Mutations in a minibinder against a Prolixibacteraceae acyl-CoA thioesterase

The binder covers a stretch of beta strands on an acyl-CoA thioesterase from Prolixibacteraceae. Hydrophobic side chains lie there among serines and positively charged residues, and the site extends to the target's C-terminal segment. All structures and effects on binding described here come from a model, and none has been tested in an assay.

Target sequence: MKNEHIIPVQIRFNDIDLMGHVYNAKYQEFFDLARIKYFEEVLGNLISWTHKGLIIASVKTDYLQSTFLEDKIEVVSHVSSLGEKSLAMTQKVFKNGQTEPVAIGKTIMVCFDMKKRISEVIPQEWREKLIDYEPDLNINQSVRKL

Starting binder: GEEMYEEEIKEFIKDVKKAAKRYEIKDLNDFMQDTVDAAAGEYGLLDNPDFLRELIKLLEKEGLTKAAEVYKARLKKVQ

Each variant is built from the best design so far, called the reference, and compared with it. Mutated residues always belong to the binder, and the residues they touch to the target.

What does V16L/Y23A do? In helix 1, V16 grazes the target's A57, while Y23 rests on I55, F112 and M114.

Prediction: The variant ranks worse. L16 presses against A57, but A23 makes only a backbone hydrogen bond to R117. Uncovering the hydrophobic patch probably costs something, though the larger residue at 16 may share the blame.

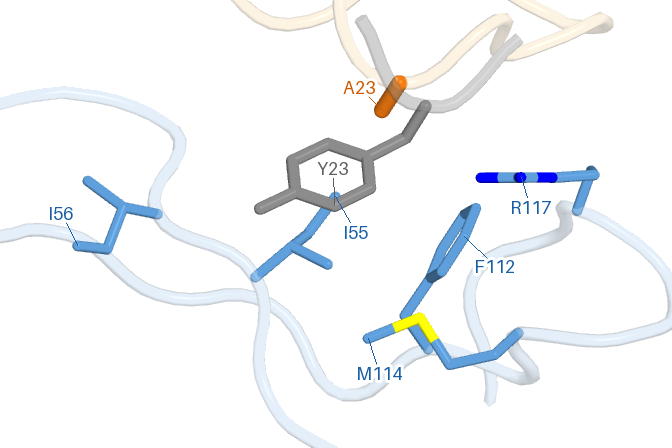
Y23A near target I55, F112 and M114, with the old side chain gray, the new one orange and target residues blue. Only one of the repeated predictions is pictured each time, with dashes for its possible hydrogen bonds; a bond that most other predictions lack is treated as absent in the text.

Loop residue L46 makes marginal contact with V143. How does L46P fare?

Prediction: It ranks better and becomes the reference. P46 lies against L146, and the binder's D15 gains a hydrogen bond to the V59 backbone. Proline may stiffen the loop in a useful shape.

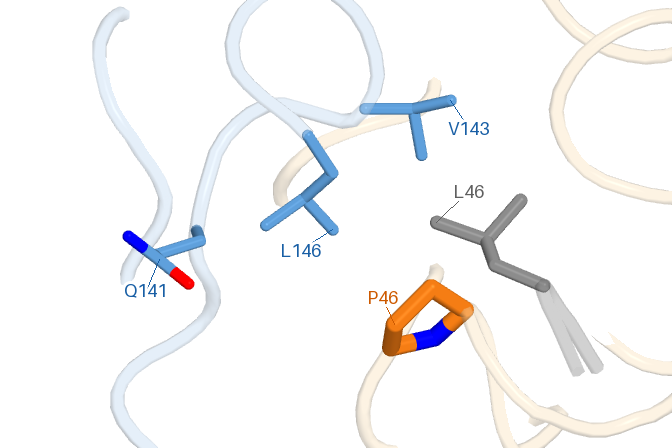
L46P near target V143 and L146.

The binder's D15 hydrogen-bonds to S58 and the V59 backbone, and A19 sits on A57. What follows from D15S/A19L?

Prediction: The pair ranks far worse. S15 has no lasting contact, while L19 stays on A57. Lost hydrogen bonds, crowding by leucine, or both could be responsible.

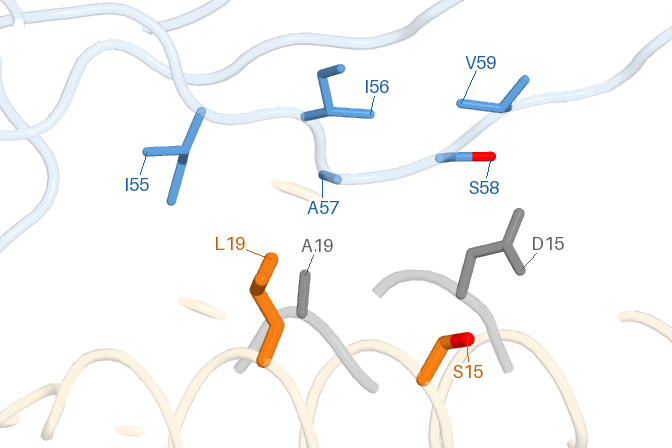
D15S/A19L near target A57, S58 and V59.

What happens with I25V/Q33I, where loop residue I25 touches F112 and Q33, in helix 2, leans on R144?

Prediction: This ranks better, and both mutations are carried forward. Each residue keeps its partner, and the binder's K26 gains a backbone-to-backbone hydrogen bond with R117 and contact with I118. The smaller valine may let the loop settle closer, but neither mutation is tested alone.

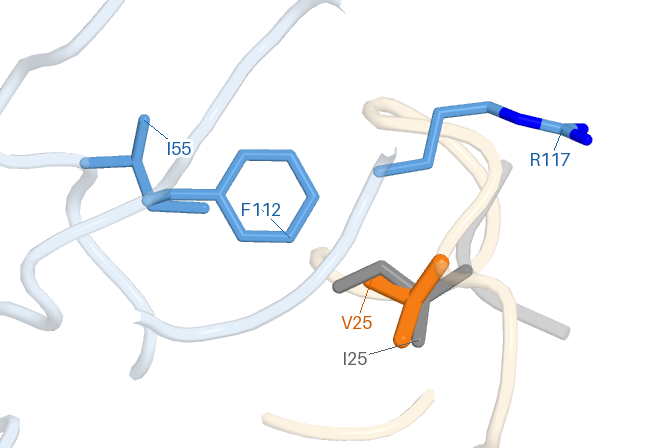
I25V near target I55, F112 and R117.

The binder's D30 holds R144 through a salt bridge and a backbone hydrogen bond, and I33 lies against the same arginine. How does D30E/I33Q compare?

Prediction: It ranks worse. E30 pairs with K85 instead, and Q33 hydrogen-bonds to R144. The rearrangement around that arginine is a possible cause.

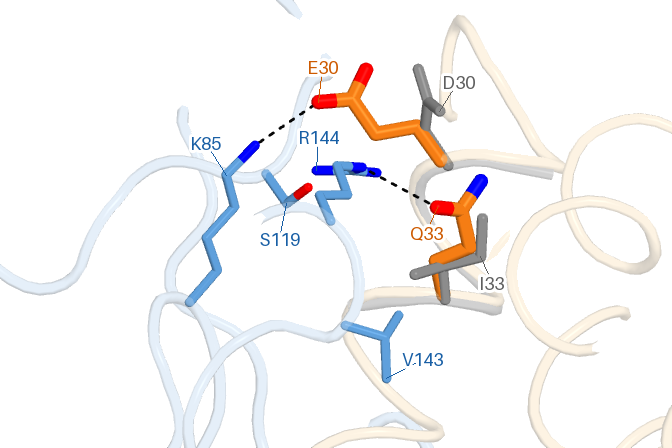
D30E/I33Q near target K85 and R144.

What about Y23W/D30S, which changes both the ring over I55, F112 and M114 and an acid paired with R144?

Prediction: The ranking hardly moves, so the reference stays. W23 covers the same patch, and S30 keeps the backbone bond to R144. The salt bridge from position 30 appears dispensable here, perhaps because the binder's D34 gains one with K85.

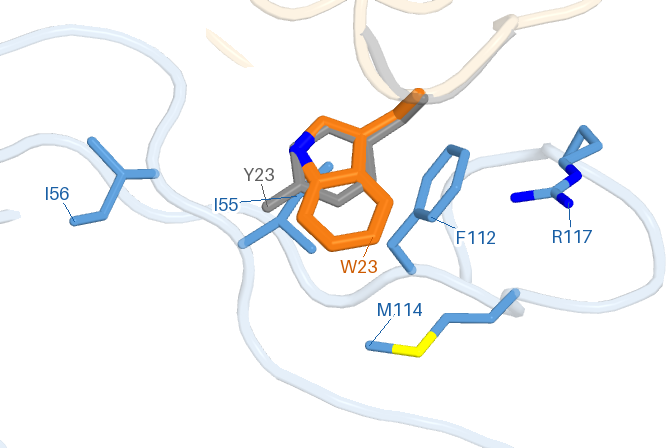
Y23W near target I55, F112 and M114.

The binder's I33 contacts R144, and R74, in helix 4, spans V143 and L146. Where does I33W/R74L land?

Prediction: It ranks worse than the reference. W33 still meets R144, but L74 reaches only V143. Either tryptophan's bulk or the lost L146 contact might account for this.

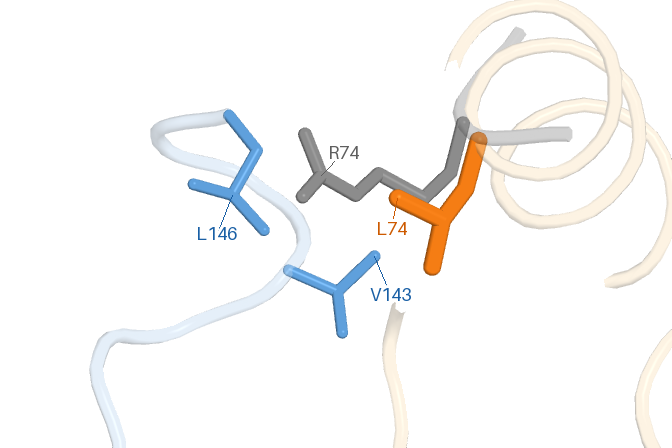
R74L near target V143 and L146.

The binder's D37 hydrogen-bonds to S142 and the V143 backbone, and through its own backbone to N140. What does D37N do?

Prediction: The amide ranks worse. N37 only brushes N140 and V143. Since the two side chains are similar in size, the acid's charge or its extra hydrogen-bond acceptor probably matters.

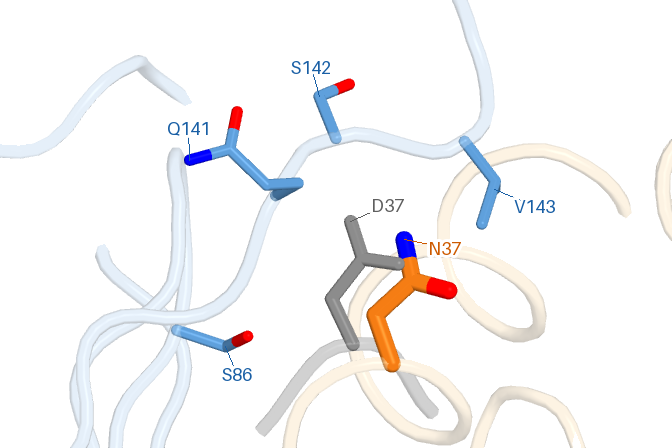
D37N near target S142 and V143.

In helix 2, F31 lies against I55, A57, V110 and F112. How does F31D fare?

Prediction: It ranks far worse. D31 trades all that packing for a hydrogen bond to S119, which is unlikely to repay the cost of placing a charge on a hydrophobic surface.

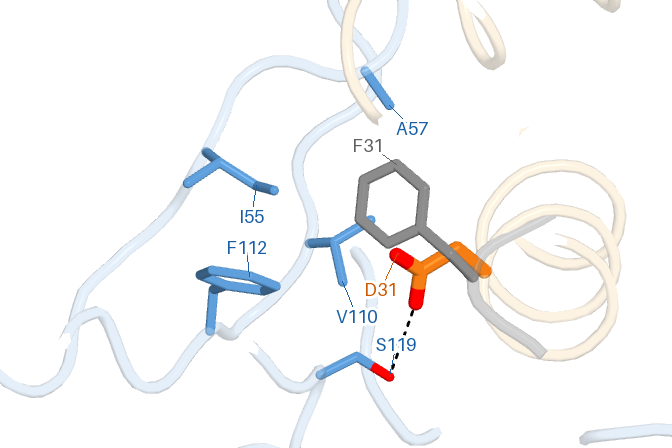
F31D near target I55, A57, V110, F112 and S119.

What follows from E8D/K26E? E8 skims K60, while K26 touches R117 and I118 and bonds backbone to backbone with R117.

Prediction: The result is about level. D8 remains peripheral, and E26 keeps the backbone bond and the I118 contact. A main-chain interaction plausibly tolerates the charge reversal.

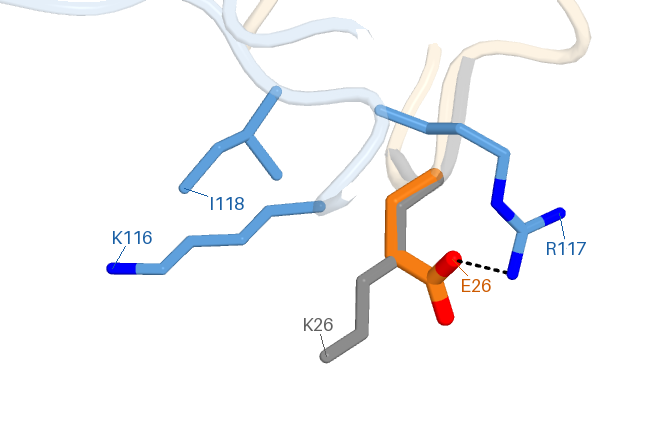
K26E near target K116, R117 and I118.

The binder's I33 touches R144, while D34 forms a salt bridge with it, contacts K85 and hydrogen-bonds to S86 and S119. What does I33L/D34I do?

Prediction: It ranks about the same. L33 loses steady contact, and I34 rests on K85 and V110. New hydrophobic packing may offset the lost polar bonds.

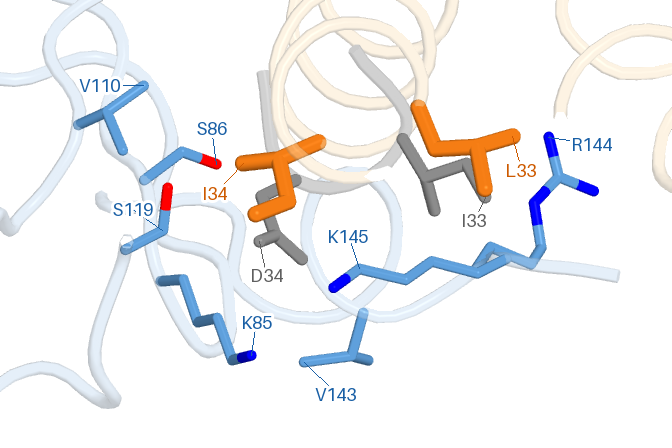
I33L/D34I near target K85, V110, S119 and R144.

In helix 1, F12 lies on S58, and loop residue E24 scarcely reaches R117. How does F12L/E24K compare?

Prediction: The pair ranks better and becomes the reference. L12 only grazes S58, and K24 stays at the fringe of R117. The contacts do not explain the gain.

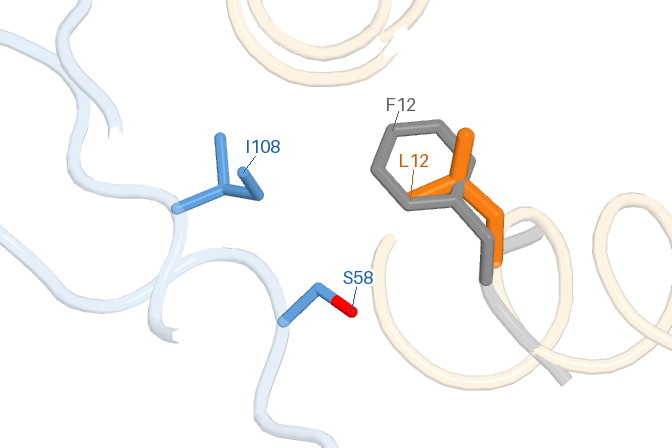
F12L near target S58 and I108.

What happens when I33V shortens a side chain resting on R144?

Prediction: The ranking is essentially unchanged. V33 still lies against R144, so isoleucine's extra carbon seems unnecessary.

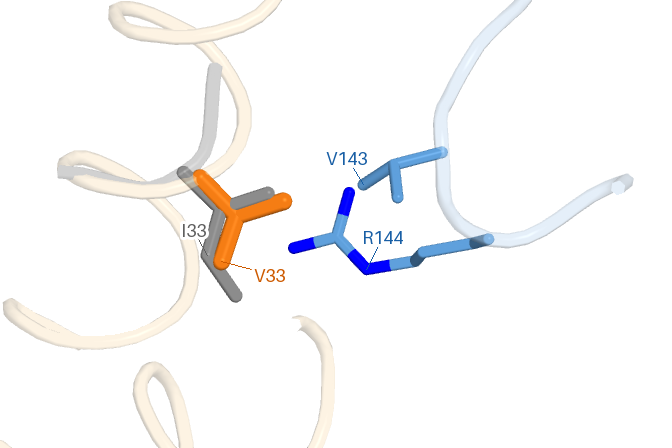
I33V near target V143 and R144.

With the reference's I33 on R144 and its Y43 now just brushing K106, where does I33V/Y43E land?

Prediction: It roughly ties the reference. V33 keeps its contact and E43 finds no steady partner, suggesting that the tyrosine contributes little.

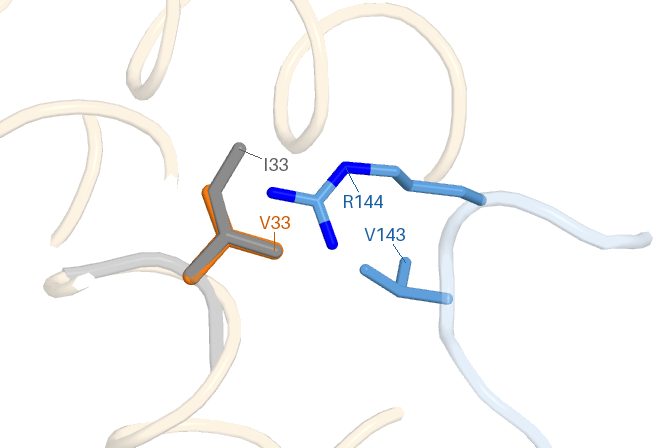
I33V, from I33V/Y43E, near target V143 and R144.

How does Y43Q fare, replacing that same tyrosine beside K106?

Prediction: It too ranks about the same. Q43 makes only glancing contact with N138, as suits a position at the rim.

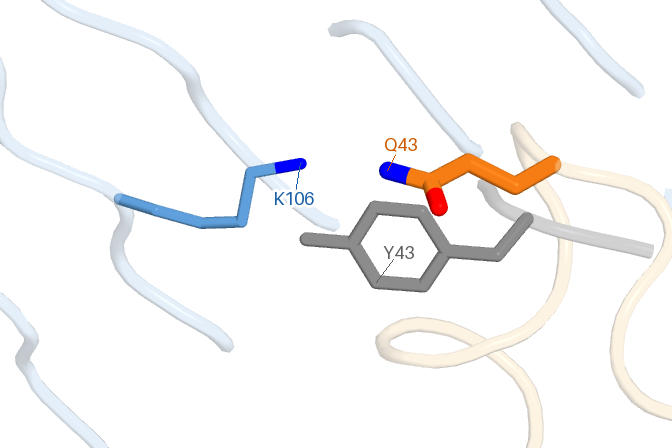
Y43Q near target K106.

What does D30E do alone, given the salt bridge and backbone bond from D30 to R144?

Prediction: The ranking holds steady, and E30 keeps both interactions. This points toward I33Q in the earlier D30E/I33Q setback, although the reference has since changed.

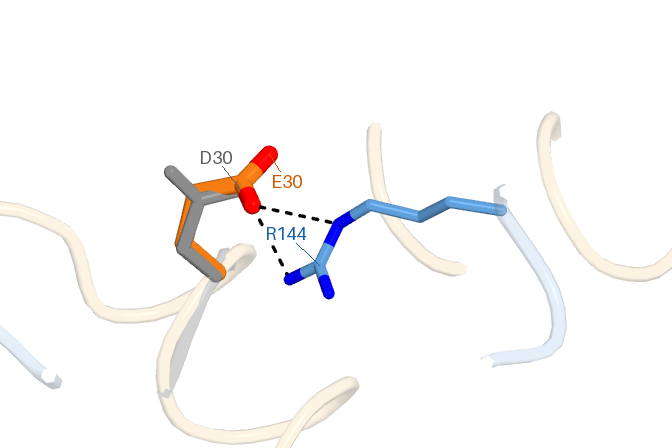
D30E near target R144.

The binder's V16 lightly touches A57, and Y23 covers I55, F112 and M114. What follows from V16Y/Y23L?

Prediction: This variant ranks far worse. L23 keeps the same partners and Y16 meets A57, S58 and I108, but the binder's F31 loses I55 and A57, and its D15 loses the bond to S58. The bulky Y16 may wedge the surfaces apart, though losing the ring at 23 could also count.

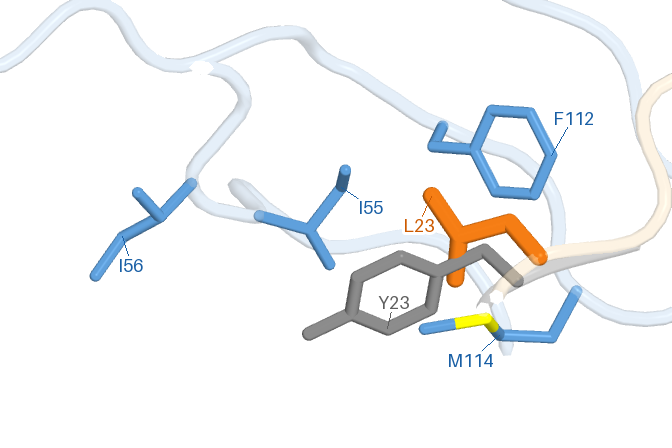
Y23L near target I55, F112 and M114.

The binder's D15 rests against S58 and hydrogen-bonds to it. How does D15E compare?

Prediction: The two rank about equally. E15 keeps S58 and adds packing and a hydrogen bond at V59, so either acid apparently serves.

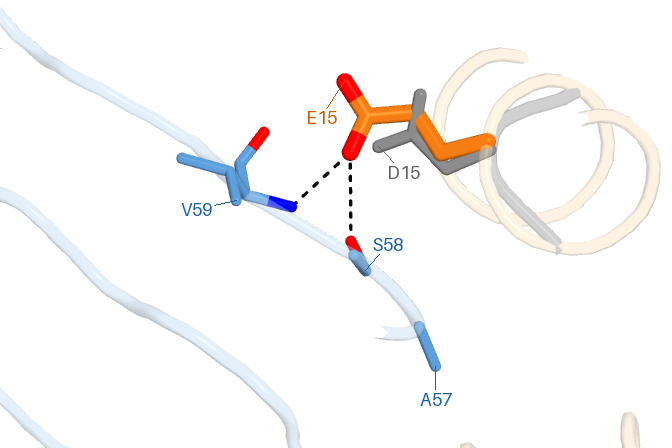
D15E near target S58 and V59.

What about D34N/D37E, where D34 engages K85, S86, S119 and R144, and D37 bonds to S142 and the V143 backbone?

Prediction: There is little change in rank. N34 loses the R144 salt bridge but keeps its other partners and adds V110. E37 shifts to G83, the E84 backbone and N140. These new contacts may compensate for the old ones.

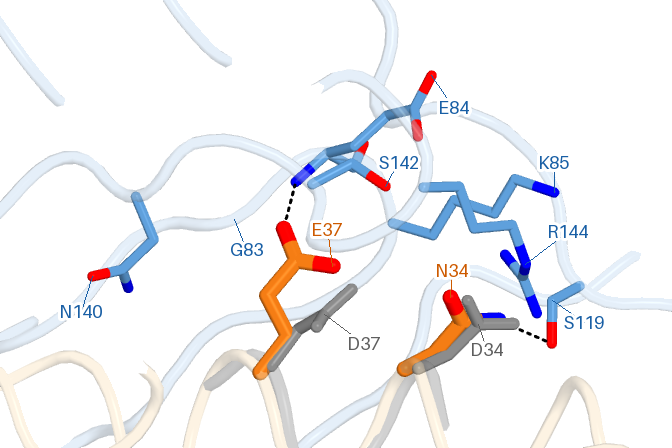
D34N/D37E near target G83, E84, K85, S119 and R144.

The best design overall is the reference set by F12L/E24K, which also carries L46P and I25V/Q33I. It ranks far better than the start, and its interface is predicted with confidence.

Final binder: GEEMYEEEIKELIKDVKKAAKRYKVKDLNDFMIDTVDAAAGEYGLPDNPDFLRELIKLLEKEGLTKAAEVYKARLKKVQ

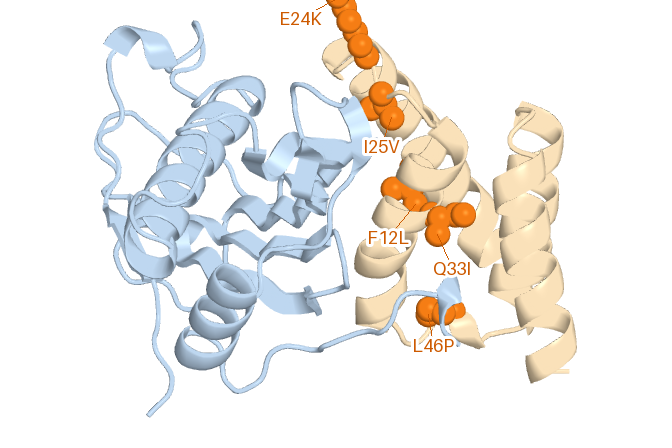
The final complex, with the target pale blue, the binder pale orange and side chains that differ from the start as orange spheres.

The predictions favor a binder that covers the target's hydrophobic strands: F31 on I55, A57 and V110, an aromatic residue at 23 over I55, F112 and M114, and V25 beside F112. Small binder residues, A19, T35, A38 and A39, fit close against the strands.

Around this center, they favor an acid at binder position 15 facing S58, an acid at 37, and isoleucine or valine at 33 against R144. The binder's D30 and D34 also engage R144 but tolerate some substitution. Its K26 backbone pairs with R117, proline suits loop position 46, and helix 4 covers V143 and L146. Binder positions 8 and 43 appear permissive.

The clearest things to avoid are an acid at binder position 31 and the neutral amide at 37. Larger residues at 16 or 19, serine at 15, loss of the ring at 23, glutamine or tryptophan at 33 and leucine at 74 also look unfavorable, though that evidence comes from paired mutations.